Nanobody substitutions against Killer protein from Alphaproteobacteria

Killer protein target sequence: MIKSFRDKRTAALAEGTAPKGVSTDIARRAVVKLFLIDTATRIEDLRVPPGNELEKLKGDRAGQHSIRVNRQWRICFVWRDGDAYETELVDYHS

Starting nanobody, numbered sequentially along the chain: QVQLQESGGGLVQAGGSLRLSCAASGRTSRIASMGWFRQAPGKEREFVATVILRFGVIVYADFVKGRFTLSRDNAKNMVYLQMNSLKPEDTAVYYCGAKGPSPSGEYRPGKYYWGQGTQVTVSS

All structures and effects on binding described here are a model's predictions, not measurements.

1. In a word, the predicted effect of R54S+F55L+P101F was neutral. In CDR2, S54 hydrogen-bonded to the backbone of target G16, while the smaller L55 kept target G16 and V31 but lost L13 and A27. In CDR3, F101 rested against target E15. Gains and losses may have cancelled, and the starting sequence remained the working design.

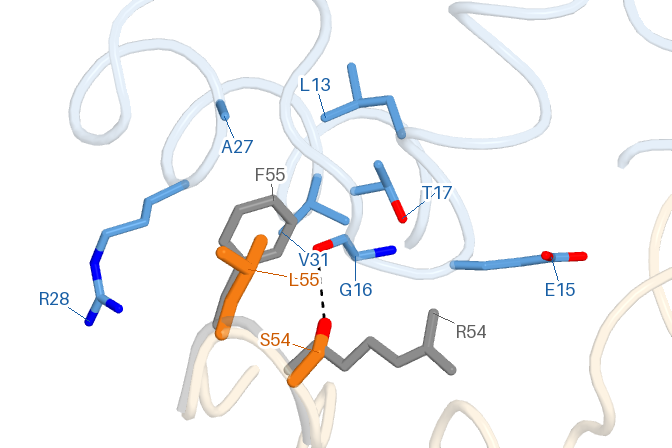
F55L and R54S near target G16, R28 and V31, with old side chains gray, new ones orange and target residues blue. Only one of the repeated predictions is pictured each time, with dashes for its possible hydrogen bonds; the text counts only contacts that most of the models share.

2. Predicted affinity after R54N+V59T+Y107L stood far below that of the working design. Y107 in CDR3 had lain along target residues F5 to K8, with a backbone-to-backbone hydrogen bond to F5; L107 merely touched F5. N54 stayed on target G16, and T59 moved from target V32 to F35. No single substitution could be blamed.

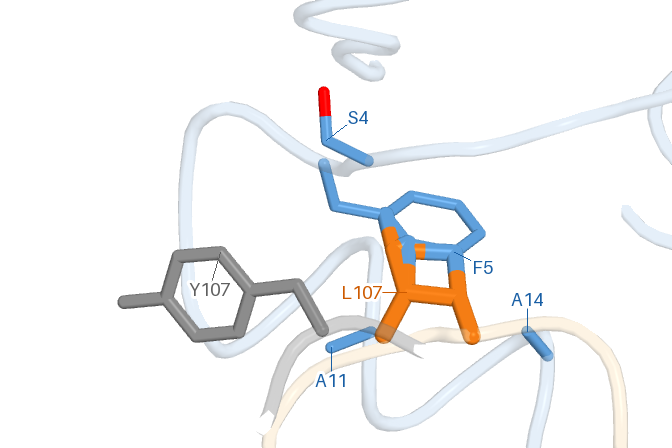
Y107L near target S4, F5 and A11, with the old binder laid onto the new pose.

3. With K99F+S102L+Y107K, the binder was expected to bind much less tightly. F99 could not replace the lysine's salt bridge to target D38, L102 lost the backbone hydrogen bond to target E15, and K107 only grazed target K8. CDR3 had given up three polar attachments at once.

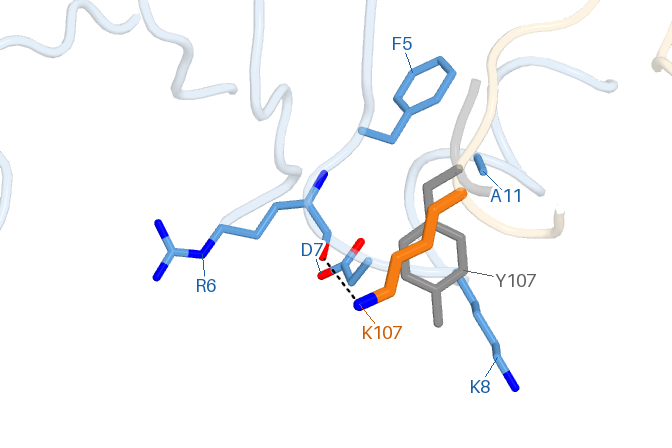
Y107K beside target F5, R6, D7 and K8.

4. With I52Y+Y107I+P109Y in place, the modelled target was engaged far worse than by the working design. Y52 added target F35 to its V31 contact, but I107 lost the backbone bond to target F5, and Y109 lost the proline's contacts with target I2 and K3. The weaker hold on the target's N-terminal loop probably outweighed the added packing.

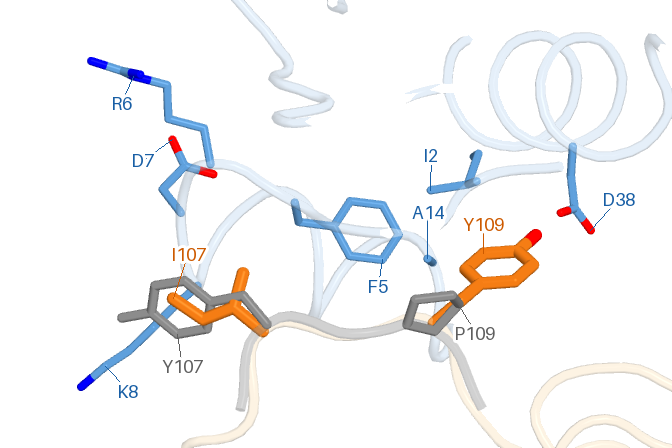
Y107I and P109Y near target I2, F5 and D7.

5. The prediction for F55Y+S102A+Y107L was best summed up as neutral, and the mutant was not kept. Y55 lost target L13 and G16 but held A27, R28 and V31, while A102 preserved the backbone bond to target E15. This time L107 kept its backbone bond to target F5, so leucine alone was unlikely to explain mutant 2.

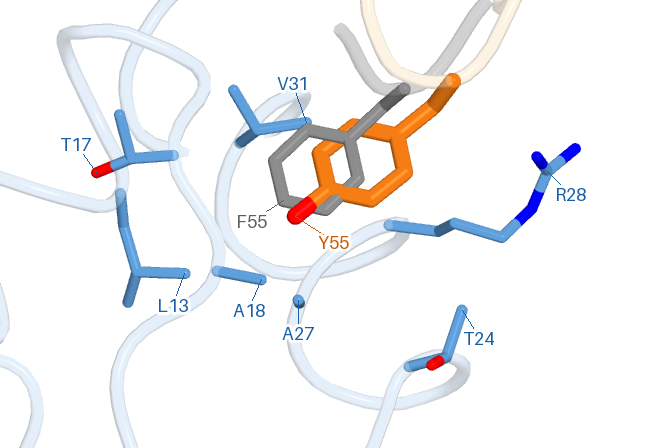
F55Y near target A27, R28 and V31.

6. After R54W+V57F+Y107N, computed affinity fell below the working design's. N107 retained the backbone bond to target F5, and W54 still lay on target G16. However, F57 lost target V32, and binder F55 lost target L13 and its backbone bond to R28. Two new aromatic rings may have crowded CDR2.

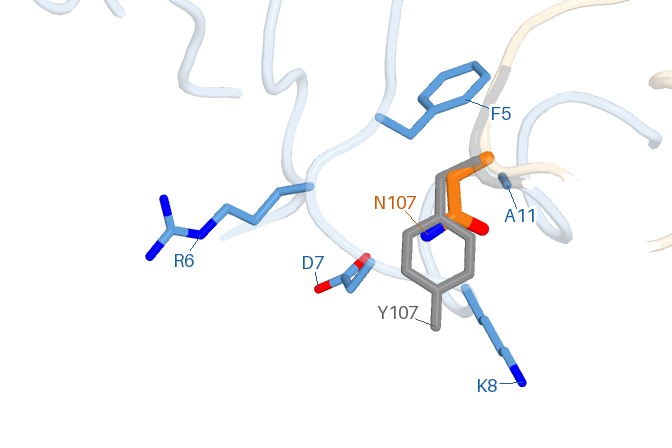
Y107N beside target F5, D7 and K8.

7. With Y107T, the binder was expected to bind more tightly. Threonine kept the backbone pairing with target F5 and the packing on D7 and K8, and added a side-chain hydrogen bond to the F5 backbone. A short hydroxyl-bearing residue apparently suited this exposed stretch of main chain, although binder P109 lost target I2 and F5. This became the working design.

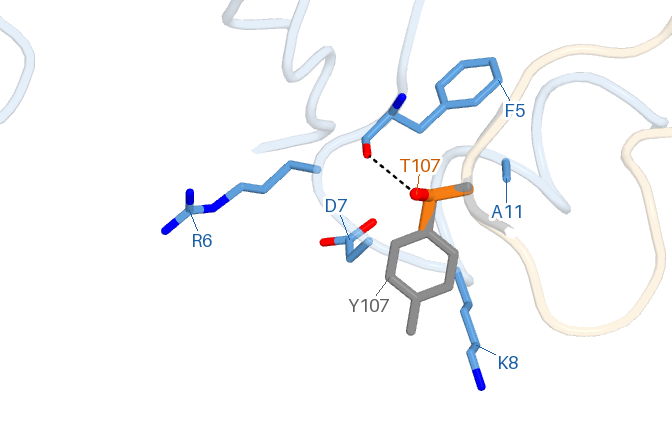
Y107T beside target F5, D7 and K8.

8. With L53V in place, the target was predicted to be engaged as well as before, and the working design stood. Neither side chain at this CDR2 position made steady contact. The side-chain bond from binder T107 to target F5 disappeared at no evident cost, suggesting that it was not the whole reason for threonine's advantage.

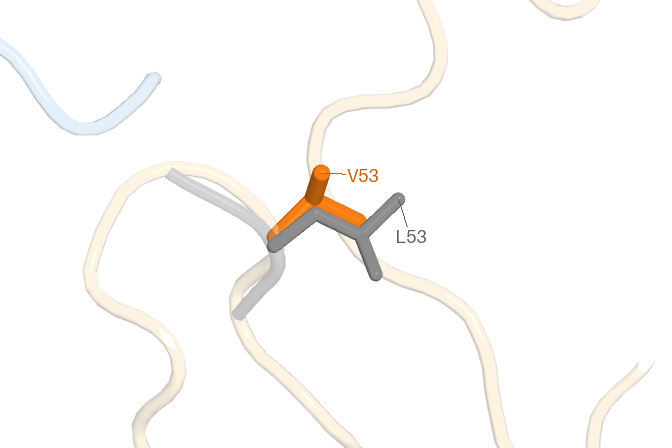
L53V, with no target residue close enough to draw.

9. V57K+S102G+Y112L came out much worse in the prediction. L112 still touched target M1 but could not supply the tyrosine's hydrogen bond to D38. G102 kept only the backbone bond to target E15, losing the serine's side-chain bond. K57 shifted from target R28 to V32, perhaps repelled by the arginine. Any of these could have contributed.

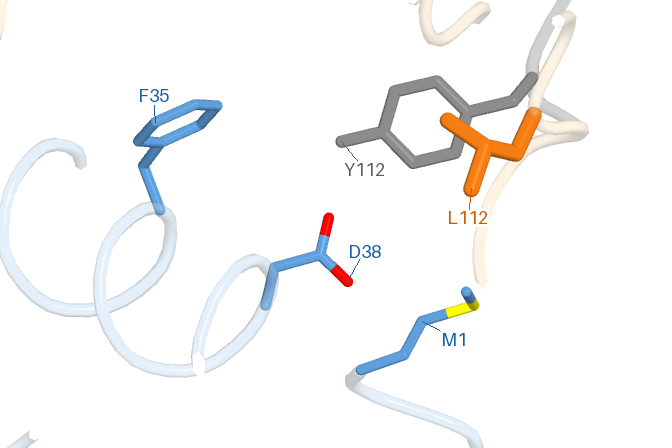
Y112L near target M1, F35 and D38.

10. Predicted affinity after G56A stood level with that of the working design, which was retained. Neither residue at this CDR2 position made steady contact with the target. Binder S102 lost its side-chain bond to target E15 without apparent penalty.

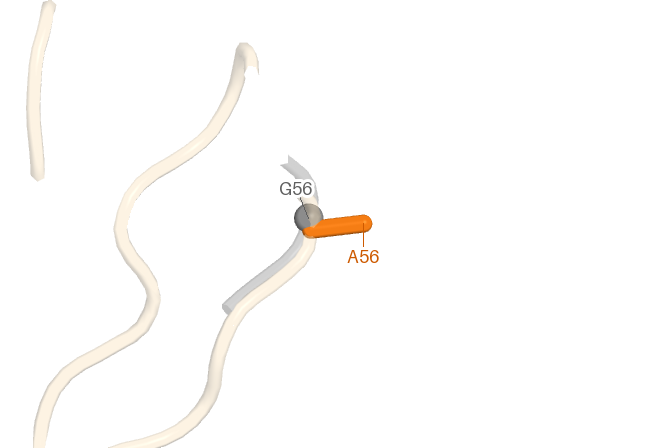
G56A, with no target residue within drawing range.

11. With F55Y alone, the binder was expected to bind less tightly. The tyrosine gained a hydrogen bond to the backbone of target A18 but lost packing on L13 and V31, probably a poor trade at this hydrophobic patch. In mutant 5 it had kept V31, and the accompanying substitutions may have masked any cost.

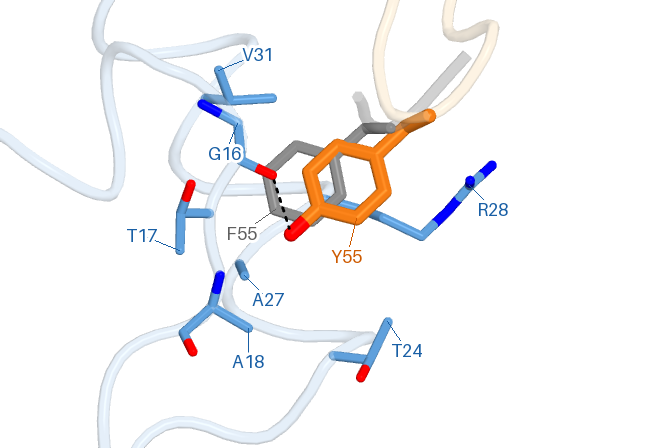
F55Y near target A18, A27, R28 and V31.

12. With G56E+K99N+P101R in place, modelled engagement matched the working design's, and nothing was carried forward. E56 made no steady contact, R101 lay against target E15, and N99 gave up the salt bridge to target D38. That bridge was apparently dispensable here, perhaps offset by binder P109 gaining target I2, S4 and F5.

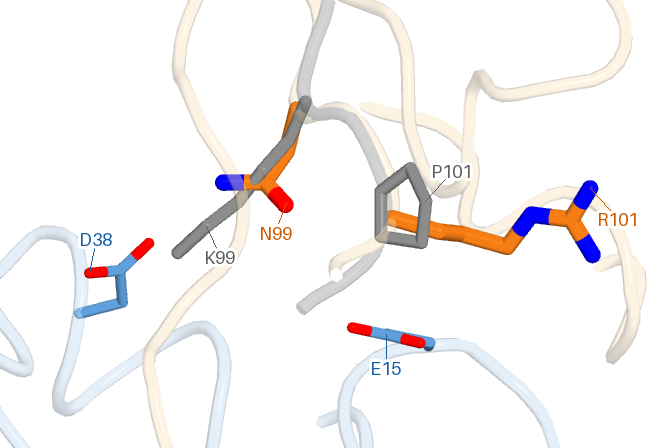
P101R and K99N with target E15 and D38.

13. In a word, I52L+R54K+S102R was predicted to be better. R102 kept the backbone bond to target E15, formed a salt bridge with it, and packed along helical A11 and A12. L52 extended the isoleucine's contact with target V31 to V32 and F35, while K54 stayed on target G16. Charge pairing and broader hydrophobic packing were both plausible causes, and all three substitutions entered the working design.

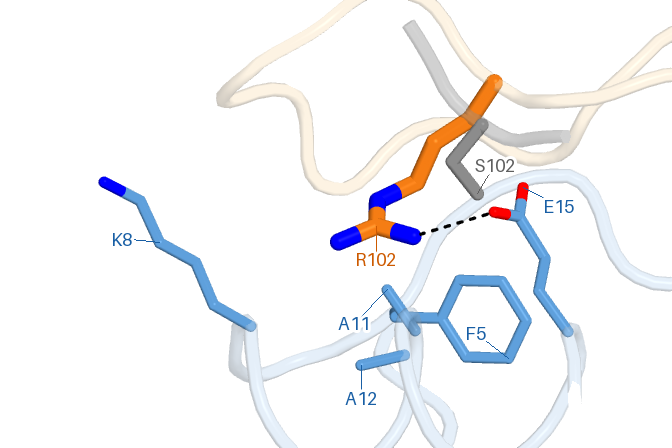
S102R near target A11, A12 and E15.

14. Computed affinity after K99W+R108K+G110S stood far below the working design's. W99 traded the salt bridge for packing on target A14, L34, F35 and D38, while K108 and S110 only brushed the target. Binder framework residues E44 and F47 lost target T41 and T39, and binder V59 lost F35. Since asparagine had been tolerated at 99, bulk seemed a likelier problem than lost charge.

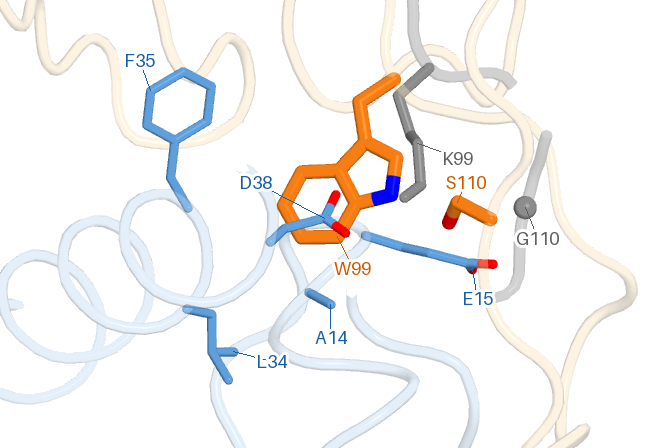
K99W and G110S near target E15, L34, F35 and D38.

15. With A32V+V57T+P101K, the binder was expected to bind more tightly. Binder V32, in CDR1, and K101 both packed against target E15, which their predecessors had only grazed; the lysine also brought a complementary charge, though no salt bridge appeared. T57 kept target V32 but left R28. Fuller enclosure of E15 may have helped, and this mutant became the working design.

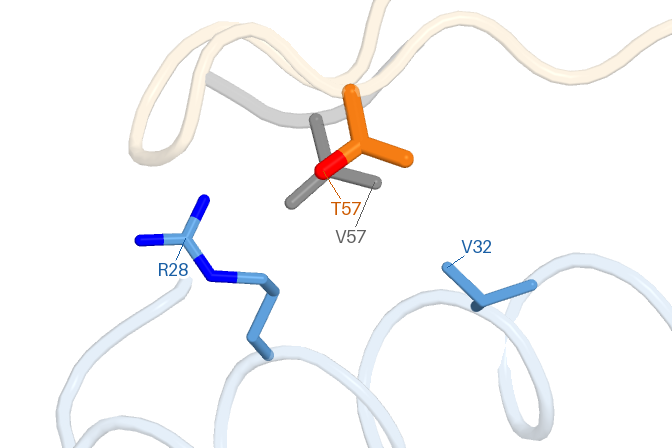
V57T beside target R28 and V32.

16. With F55Y+R102G+P109G in place, predicted engagement was far worse than with the working design. G102 lost all of the arginine's contacts, including the salt bridge to target E15. Y55 left the target's A27, R28 and V31 for E15 and T17, and G109 barely reached the target's N-terminus. Two glycines may also have loosened CDR3.

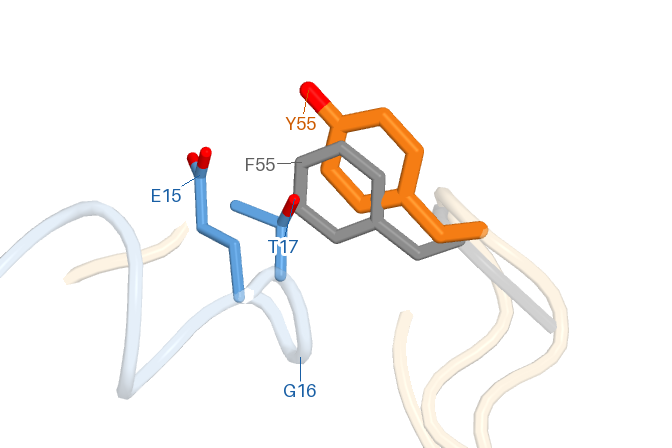
F55Y near target E15, G16 and T17, with the old binder laid onto the new pose.

17. Y112W was best described as neutral in the prediction, and was not kept. Tryptophan preserved the hydrogen bond to target D38, presumably through its ring NH, and exchanged target M1 for T39. Binder T107 lost its backbone pairing with target F5 and binder T57 lost target V32; the contacts did not explain why this cost nothing.

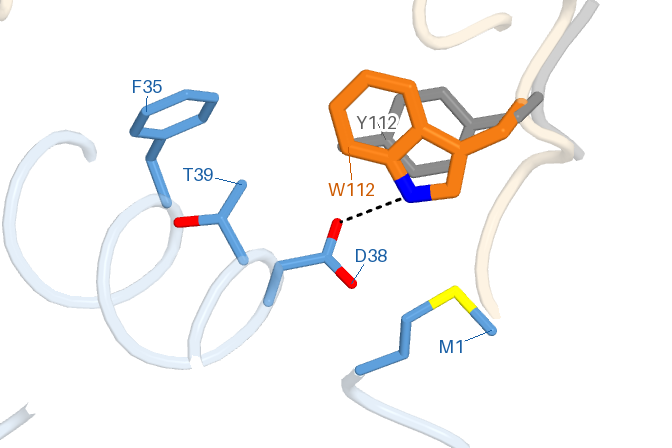
Y112W near target M1, D38 and T39.

The best design overall was mutant 15, carrying A32V+I52L+R54K+V57T+P101K+S102R+Y107T. It was predicted to bind far better than the start, with a confidently modelled interface.

Final sequence: QVQLQESGGGLVQAGGSLRLSCAASGRTSRIVSMGWFRQAPGKEREFVATVLLKFGTIVYADFVKGRFTLSRDNAKNMVYLQMNSLKPEDTAVYYCGAKGKRPSGETRPGKYYWGQGTQVTVSS

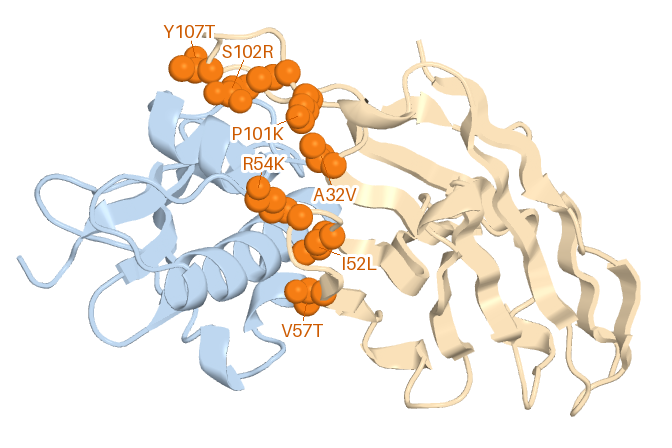
The final complex, with the target pale blue, the binder pale orange and side chains that differ from the start as orange spheres.

The predictions favored hydrophobic cover for the target helix bearing V31, V32 and F35, supplied by binder L52, F55 and V59 and framework F47, with a small side chain at 57. Around target E15 they favored arginine at binder 102, supported by lysine at 101 and valine at 32, although these gains came only in combinations. Along the target's N-terminal loop they favored threonine at binder 107, the only gain isolated to one substitution, with proline retained at 109. Target D38 was best met by an aromatic hydrogen-bond donor at binder 112, tyrosine or tryptophan, and by lysine at 99, where asparagine was also tolerated.

The clearest substitution to avoid was F55Y, unfavorable on its own. Aromatic residues at binder 99, glycine or leucine at 102, replacement of P109, leucine at 112, and phenylalanine or lysine at 57 appeared only in mutants predicted to be weaker, though none was tested alone. The changes at binder 53 and 56, which made no steady target contact, offered no predicted gain.